Researcher: A tryptophan on a target helix meets two binder helices at this site on an AB hydrolase-1 domain-containing protein from the Microgenomates group.

The target sequence is: MKKVAFVIPGFGYSPKREEYQAIGGFFRQKGIKPIYVEVKWKYSIISDNVSEFIKLFNHTKADRKYVLGFSFGAMIAYLSAAQEKVDALILCSLSPYFSEDLPDIKDSWKKYVGKKRLKDFEQISNNKLASKINSETYLLFGTKEGSEVKKRVKGTYNSLKNNKHLISLAGVKHNLTDERYLKEVEKIIDQLC

The starting minibinder, our first template, has 63 residues: MTKKEIEKEVDRFVKRAERKPKKYGITDKELTKMKKKLEKLIKNDFDPEMFAAAFKLFDIVED

The two are predicted to dock like this:
């Protein structure tokens, strides 16, 4: 049985960073081949990030396909799992840029998102897409993260039907390099079938 | 540095970077400084308003 796991970094990051390499190591120890996703961040909108990832996902031959994403990479993972059969979905500190989150951003800051990116975010509903996700789903957040991330993670948990797990990391910030975060991610990966 | 001060610094940089003619806007030293600020915005405890600046700054400084 061939198993692969896609590791999707946060916005602006390369998956070559040590935290993503460590997660890839956790997958390899379980006989799961890690695929480090290179995202083209410049001038991109989330629909393009998802489309490019789905191309890679569908061209990869495996019996089981897992997807892990951090922050903005967790948004890419979530949107992809609403379109494709993902055997397990691991969402680390899911970013709050779904249509339901946008009213919480003041107009003075929205101008920096850019009209094209903002219009694309406005078209993606976390609540509506939740019904299309049949994957076993792990949602992680740190208790010291900003309230918007915590609200989005808990909202996503509540919108998913079943086969879902919510993991609260005491004392942890929006920081995947924290050893406490990595230990919990390793624990989840050790439990994958 | 306060969120309001960060907004003003970002706004000043963006306005200069988009000014015509482009030589008028930005030196190599300023680009390096703003790249470092972008790294901090990405790494900081997540605030979606402050992080919104990262989308714009990434497009400018990686040009």
């Amino acid at each position: 049985m061939k198993k692969v796991a896609f590791v999707i970094p946060g916005f602006g990051y390369s998956p070559k960073r040590e935290e993503y390499q460590a997660i890839g190591g956790f997958f390899r120890q379980k006989g799961i081949k890690p695929i480090y996703v290179e995202v083209k961040w410049k001038y991109s909108i989330i629909s393009d990030n998802v489309s490019e990832f789905i191309k890679l996902f569908n061209h990869t031959k495996a019996d089981r396909k897992y997807v892990l994403g951090f922050s903005f990479g967790a948004m890419i993972a979530y949107l992809s799992a609403a379109q494709e059969k993902v055997d397990a979905l691991i969402l680390c500190s899911l970013s709050p840029y779904f249509s339901e989150d946008l009213p919480d951003i003041k107009d003075s800051w929205k101008k920096y998102v850019g009209k094209k990116r903002l219009k694309d975010f406005e078209q993606i509903s976390n609540n509506k897409l939740a019904s299309k996700i049949n994957s076993e789903t792990y949602l992680l957040f740190g208790t010291k993260e900003g309230s918007e991330v915590k609200k989005r993670v808990k909202g996503t948990y509540n919108s998913l039907k079943n086969n879902k797990h919510l993991i609260s990391l005491a004392g942890v910030k929006h920081n995947l390099t924290d050893e406490r975060y990595l230990k919990e991610v390793e624990k989840i990966i050790d439990q994958l079938c | 540095m306060t969120k309001k001060e960060i907004e003003k610094e970002v706004d000043r940089f963006v306005k200069r970077a988009e000014r015509k003619p482009k030589k008028y806007g930005i030196t190599d030293k300023e680009l390096t400084k703003m790249k470092k600020k972008l790294e901090k915005l990405i790494k900081n405890d997540f605030d979606p308003e402050m992080f919104a600046a990262a989308f714009k700054l990434f497009d400018i400084v990686e040009d």

What happens with E7->Y and E49->W?

Modeller: All structures and binding effects here are computed, so experiments might disagree. Binder E7 hydrogen-bonds to target S108 and rests on W109, while binder E49 lies against target I105, K106 and W109 and bonds to K106's backbone. The pair is predicted to diminish binding sharply. No reliable pose emerges, but the larger rings may crowd W109 while sacrificing polar contacts.

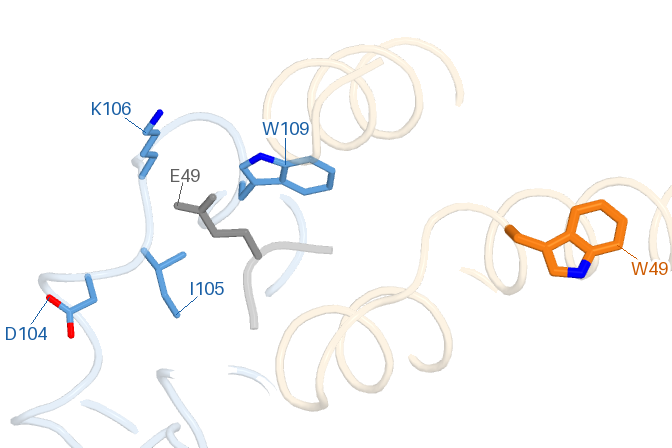
E49->W overlaid on the earlier pose near target I105, K106 and W109, with the old side chain gray, the new orange and target residues blue. The close-ups each come from a single predicted structure, whose polar contacts are dashed; the text counts only contacts that most of the models share.

Researcher: What about E49->D with A53->G?

Modeller: Binder E49 reaches target I105, K106 and W109, while binder A53 only grazes target W109 and Y112. This design is expected to reduce affinity greatly, and its placement is uncertain. Aspartate may fall short of K106's backbone, and glycine may loosen the binder's third helix.

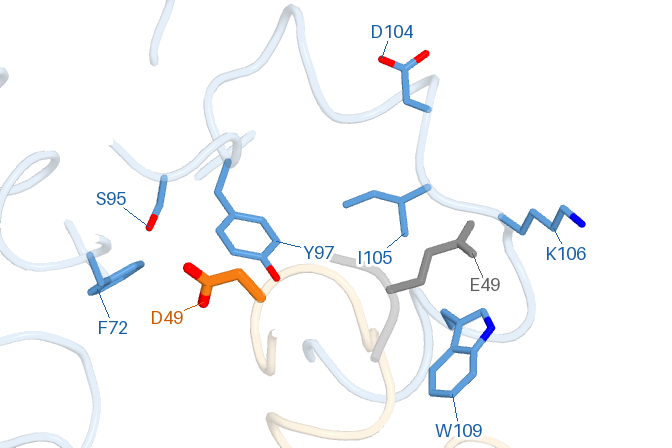
E49->D overlaid on the earlier pose, near target I105, K106 and W109.

Researcher: And E7->I with V10->W, in the first helix?

Modeller: Binder E7 contacts target S108 and W109, and binder V10 leans on target Y112. Together the edits are predicted to destabilize the complex severely. With no dependable pose, a lost hydrogen bond and an oversized indole are only possible explanations.

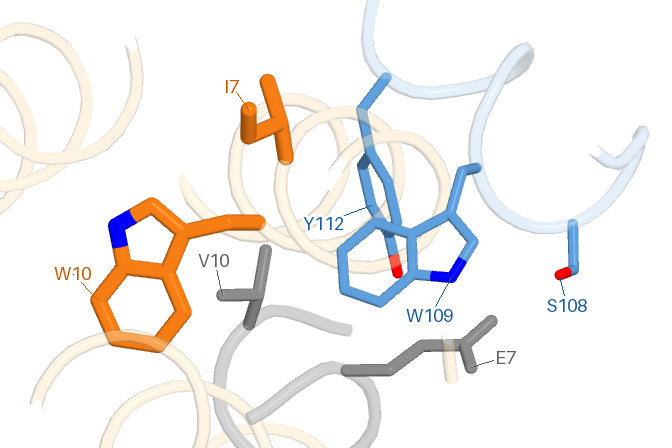
E7->I and V10->W overlaid on the earlier pose, beside target S108, W109 and Y112.

Researcher: What does K3->V do alone?

Modeller: Binder K3, early in the first helix, lies against target W109. The edit is predicted to diminish binding greatly, leaving no trustworthy arrangement. Lysine's long chain may cover the indole in a way that short, branched valine cannot.

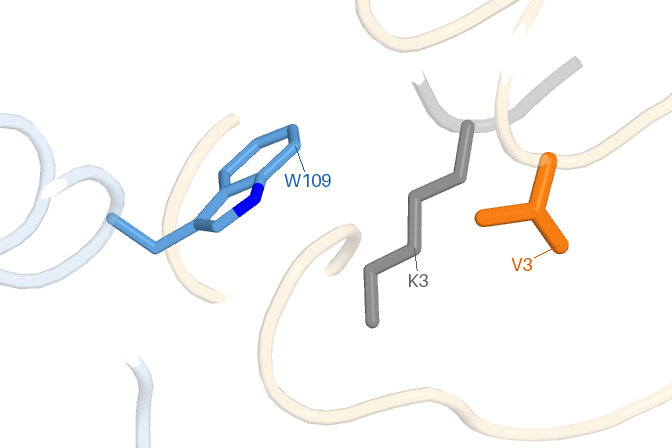
K3->V beside target W109.

Researcher: How about D11->Y with P48->F?

Modeller: Binder D11 forms a salt bridge with target K111 and hydrogen-bonds to Y112. Binder P48 starts the third helix against target P96, Y97, I105 and E148. The combination is expected to reduce affinity steeply. Its contacts are unresolved, so lost charge pairing, crowding by phenylalanine or both could be responsible.

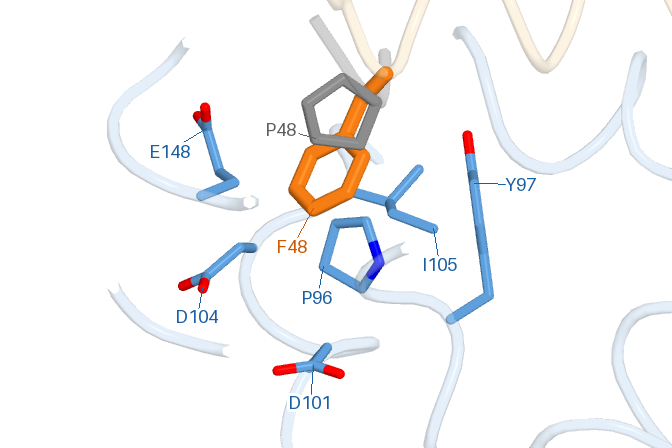
P48->F among target P96, Y97, I105 and E148.

Researcher: What follows from D45->Q and F55->M?

Modeller: Binder loop residue D45 pairs with target K173. Binder F55, in the third helix, sits among target F11, F72, Y97, V113, R117 and F121. These edits are predicted to boost binding, and both enter the template.

Q45 now touches target G146, and M55 keeps target F11, Y97 and F121. Backbone-to-backbone hydrogen bonds join binder K43 to target H174 and binder F46 to target E145, while binder N44 bonds to target K173. Binder I42 and P48 lose some packing. The loop region may be seated better, though neither edit can take sole credit.

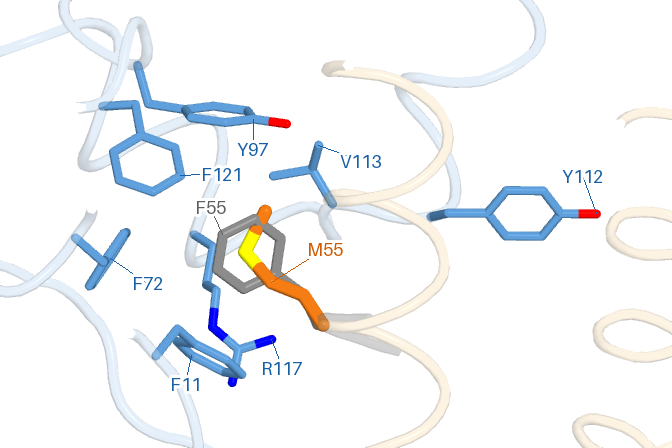
F55->M among target F11, F72, Y97, R117 and F121.

Researcher: And D47->V on that template?

Modeller: Binder D47 is a loop residue without a persistent target contact. Replacing it is predicted to destabilize the complex markedly. Valine finds no partner either. Some contacts appear elsewhere, but backbone hydrogen bonds from binder K43 to target H174 and binder D11 to target Y112 disappear. Aspartate may cap the third helix and so organize the loop.

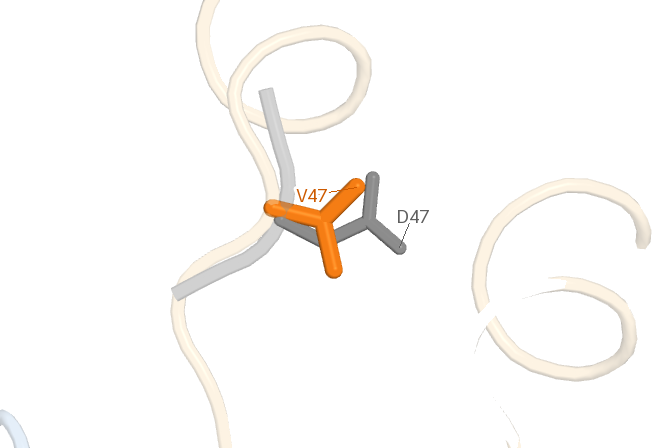
D47->V, with no target residue close enough to draw.

Researcher: What about A53->E?

Modeller: Binder A53 lightly brushes target W109 and Y112. Glutamate here is expected to reduce affinity substantially, and no clear pose results. The space beside those rings probably suits a small, uncharged side chain.

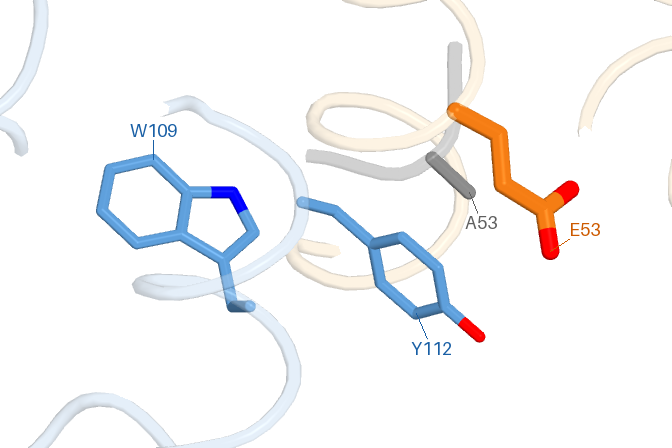
A53->E beside target W109 and Y112.

Researcher: Suppose D47->V comes with P48->L?

Modeller: Binder D47 has no steady partner, while binder P48 touches target I105 and E148 and makes a backbone hydrogen bond to Y97. This pair is predicted to diminish binding heavily. The binder cannot be placed reliably. Since valine alone is already costly, this says little about leucine.

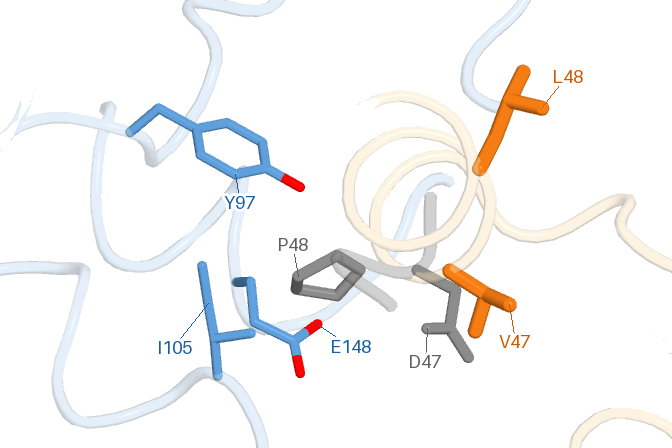
D47->V and P48->L overlaid on the earlier pose, near target Y97, I105 and E148.

Researcher: What does A54->F do?

Modeller: Binder A54, in the third helix, makes no lasting target contact. The edit is expected to enhance affinity and joins the template. The new ring meets target F11, probably covering hydrophobic surface that alanine cannot reach.

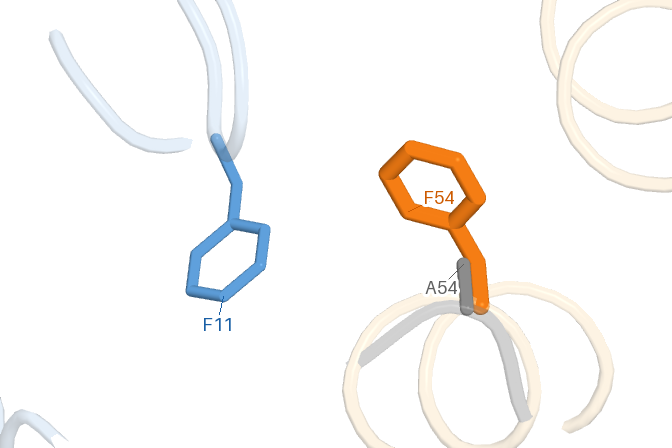
A54->F beside target F11.

Researcher: And N44->L?

Modeller: Binder N44 ends the second helix and hydrogen-bonds to target K173. Leucine is predicted to destabilize the complex considerably. It scarcely reaches K173, and the neighboring backbone bonds to target H174 and E145 vanish. Asparagine's polar amide may hold this whole stretch in register.

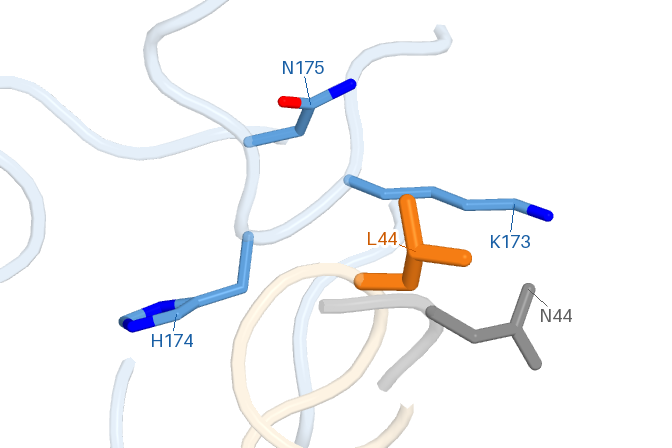
N44->L near target K173, H174 and N175.

Researcher: How do F46->S and K56->F fare?

Modeller: Binder F46 nestles against target P96, Y97, V149 and H174, with its backbone bonded to E145. Binder K56 rests on target Y112. The design is expected to reduce affinity sharply. S46 retains only H174, F56 still meets Y112, and binder N44 loses its bond to target K173. Emptying the pocket around F46 is the likelier cause, although the edits are not separated.

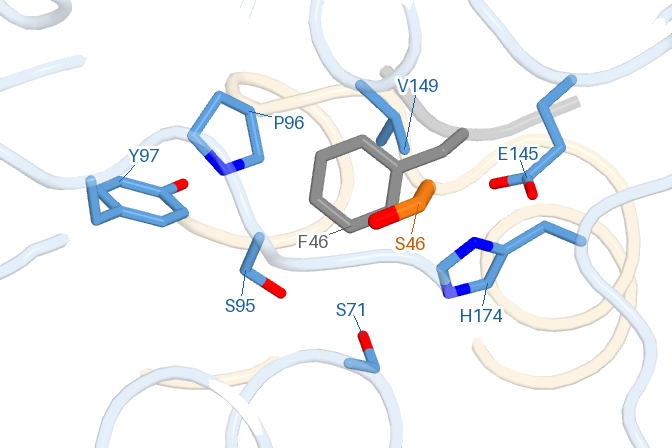
F46->S among target P96, Y97, E145, V149 and H174.

Researcher: What about F46->Y with D59->M?

Modeller: Binder F46 occupies that same pocket. Binder D59, late in the third helix, hydrogen-bonds to target K42 and Y43 and forms a salt bridge with R117. The edits are predicted to diminish binding greatly. Y46 keeps most contacts but loses target Y97, while M59 merely touches target K42. Losing aspartate's polar network plausibly matters, and the added hydroxyl may also fit poorly.

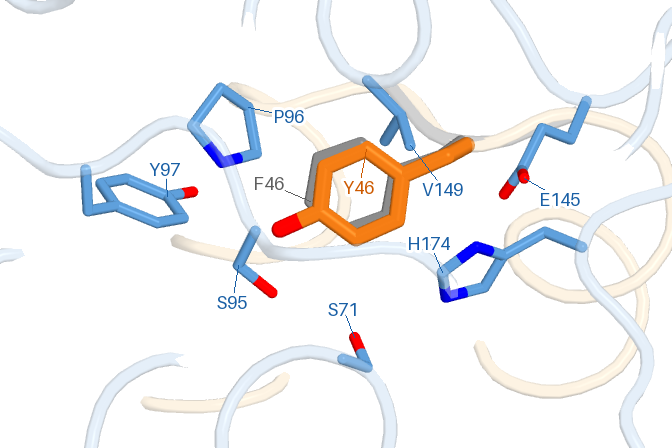
F46->Y among target P96, Y97, E145, V149 and H174.

Researcher: And P48->L with F58->Y?

Modeller: Binder P48 contacts target Y97, I105 and E148. Binder F58 lies against target F11, G12, W41 and K42, with a backbone hydrogen bond to K42. The pair is predicted to stabilize the complex, so the template takes both.

L48 adds packing against target P96, Y97 and D104, while Y58 preserves the old ring's contacts. Binder K15 and A52 gain contacts with target Y112, though binder E49 and A53 lose some packing. Leucine may fill its hollow more fully, but its contribution is not isolated.

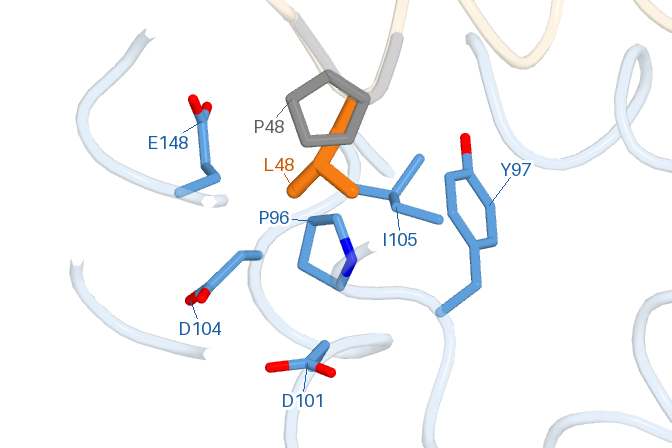
P48->L among target P96, Y97, D104, I105 and E148.

Researcher: What happens with Y58->L?

Modeller: Binder Y58 covers target F11, G12, W41 and K42. Leucine is expected to reduce affinity strongly. It touches the same residues, but the backbone bond to K42 goes, as do those from binder D11 and K15 to target Y112. A flat ring, whether phenylalanine or tyrosine, may help orient the whole binder.

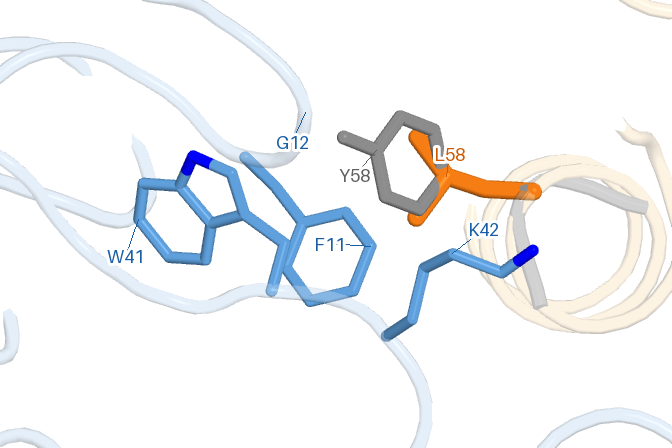
Y58->L beside target F11, G12, W41 and K42.

Researcher: Which design is best overall?

Modeller: The template carrying D45->Q, P48->L, A54->F, F55->M and F58->Y. Relative to the start, this set is predicted to boost binding greatly, with a confidently modelled interface.

Its sequence is: MTKKEIEKEVDRFVKRAERKPKKYGITDKELTKMKKKLEKLIKNQFDLEMFAAFMKLYDIVED

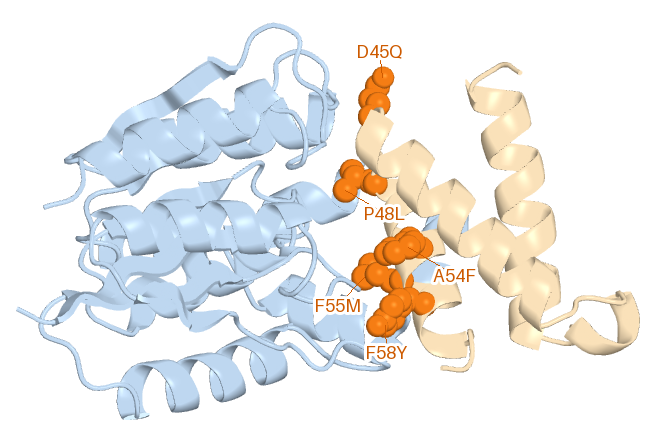
The final complex, with the target pale blue, the binder pale orange and side chains that differ from the start as orange spheres.

Researcher: So what does this target want from a binder?

Modeller: The predictions favor a hydrophobic face, with binder F46 and L48 against target P96 and Y97, and binder F51, F54, M55 and an aromatic residue at 58 around target F11. They favor polar partners at its edges: binder D11 for target K111 and Y112, binder N44 for target K173, binder E49 for target K106's backbone, and binder D59 for target Y43 and R117. Several of these preferences rest on paired edits or contacts alone.

Single edits argue against valine at binder positions 3 and 47, leucine at 44 and 58, and glutamate at 53. Paired edits also caution against bulky rings near target W109. Finally, the predictions favor preserving the binder's shape from K43 through D47, where even a side chain with no target partner may support the backbone bonds to target H174 and E145.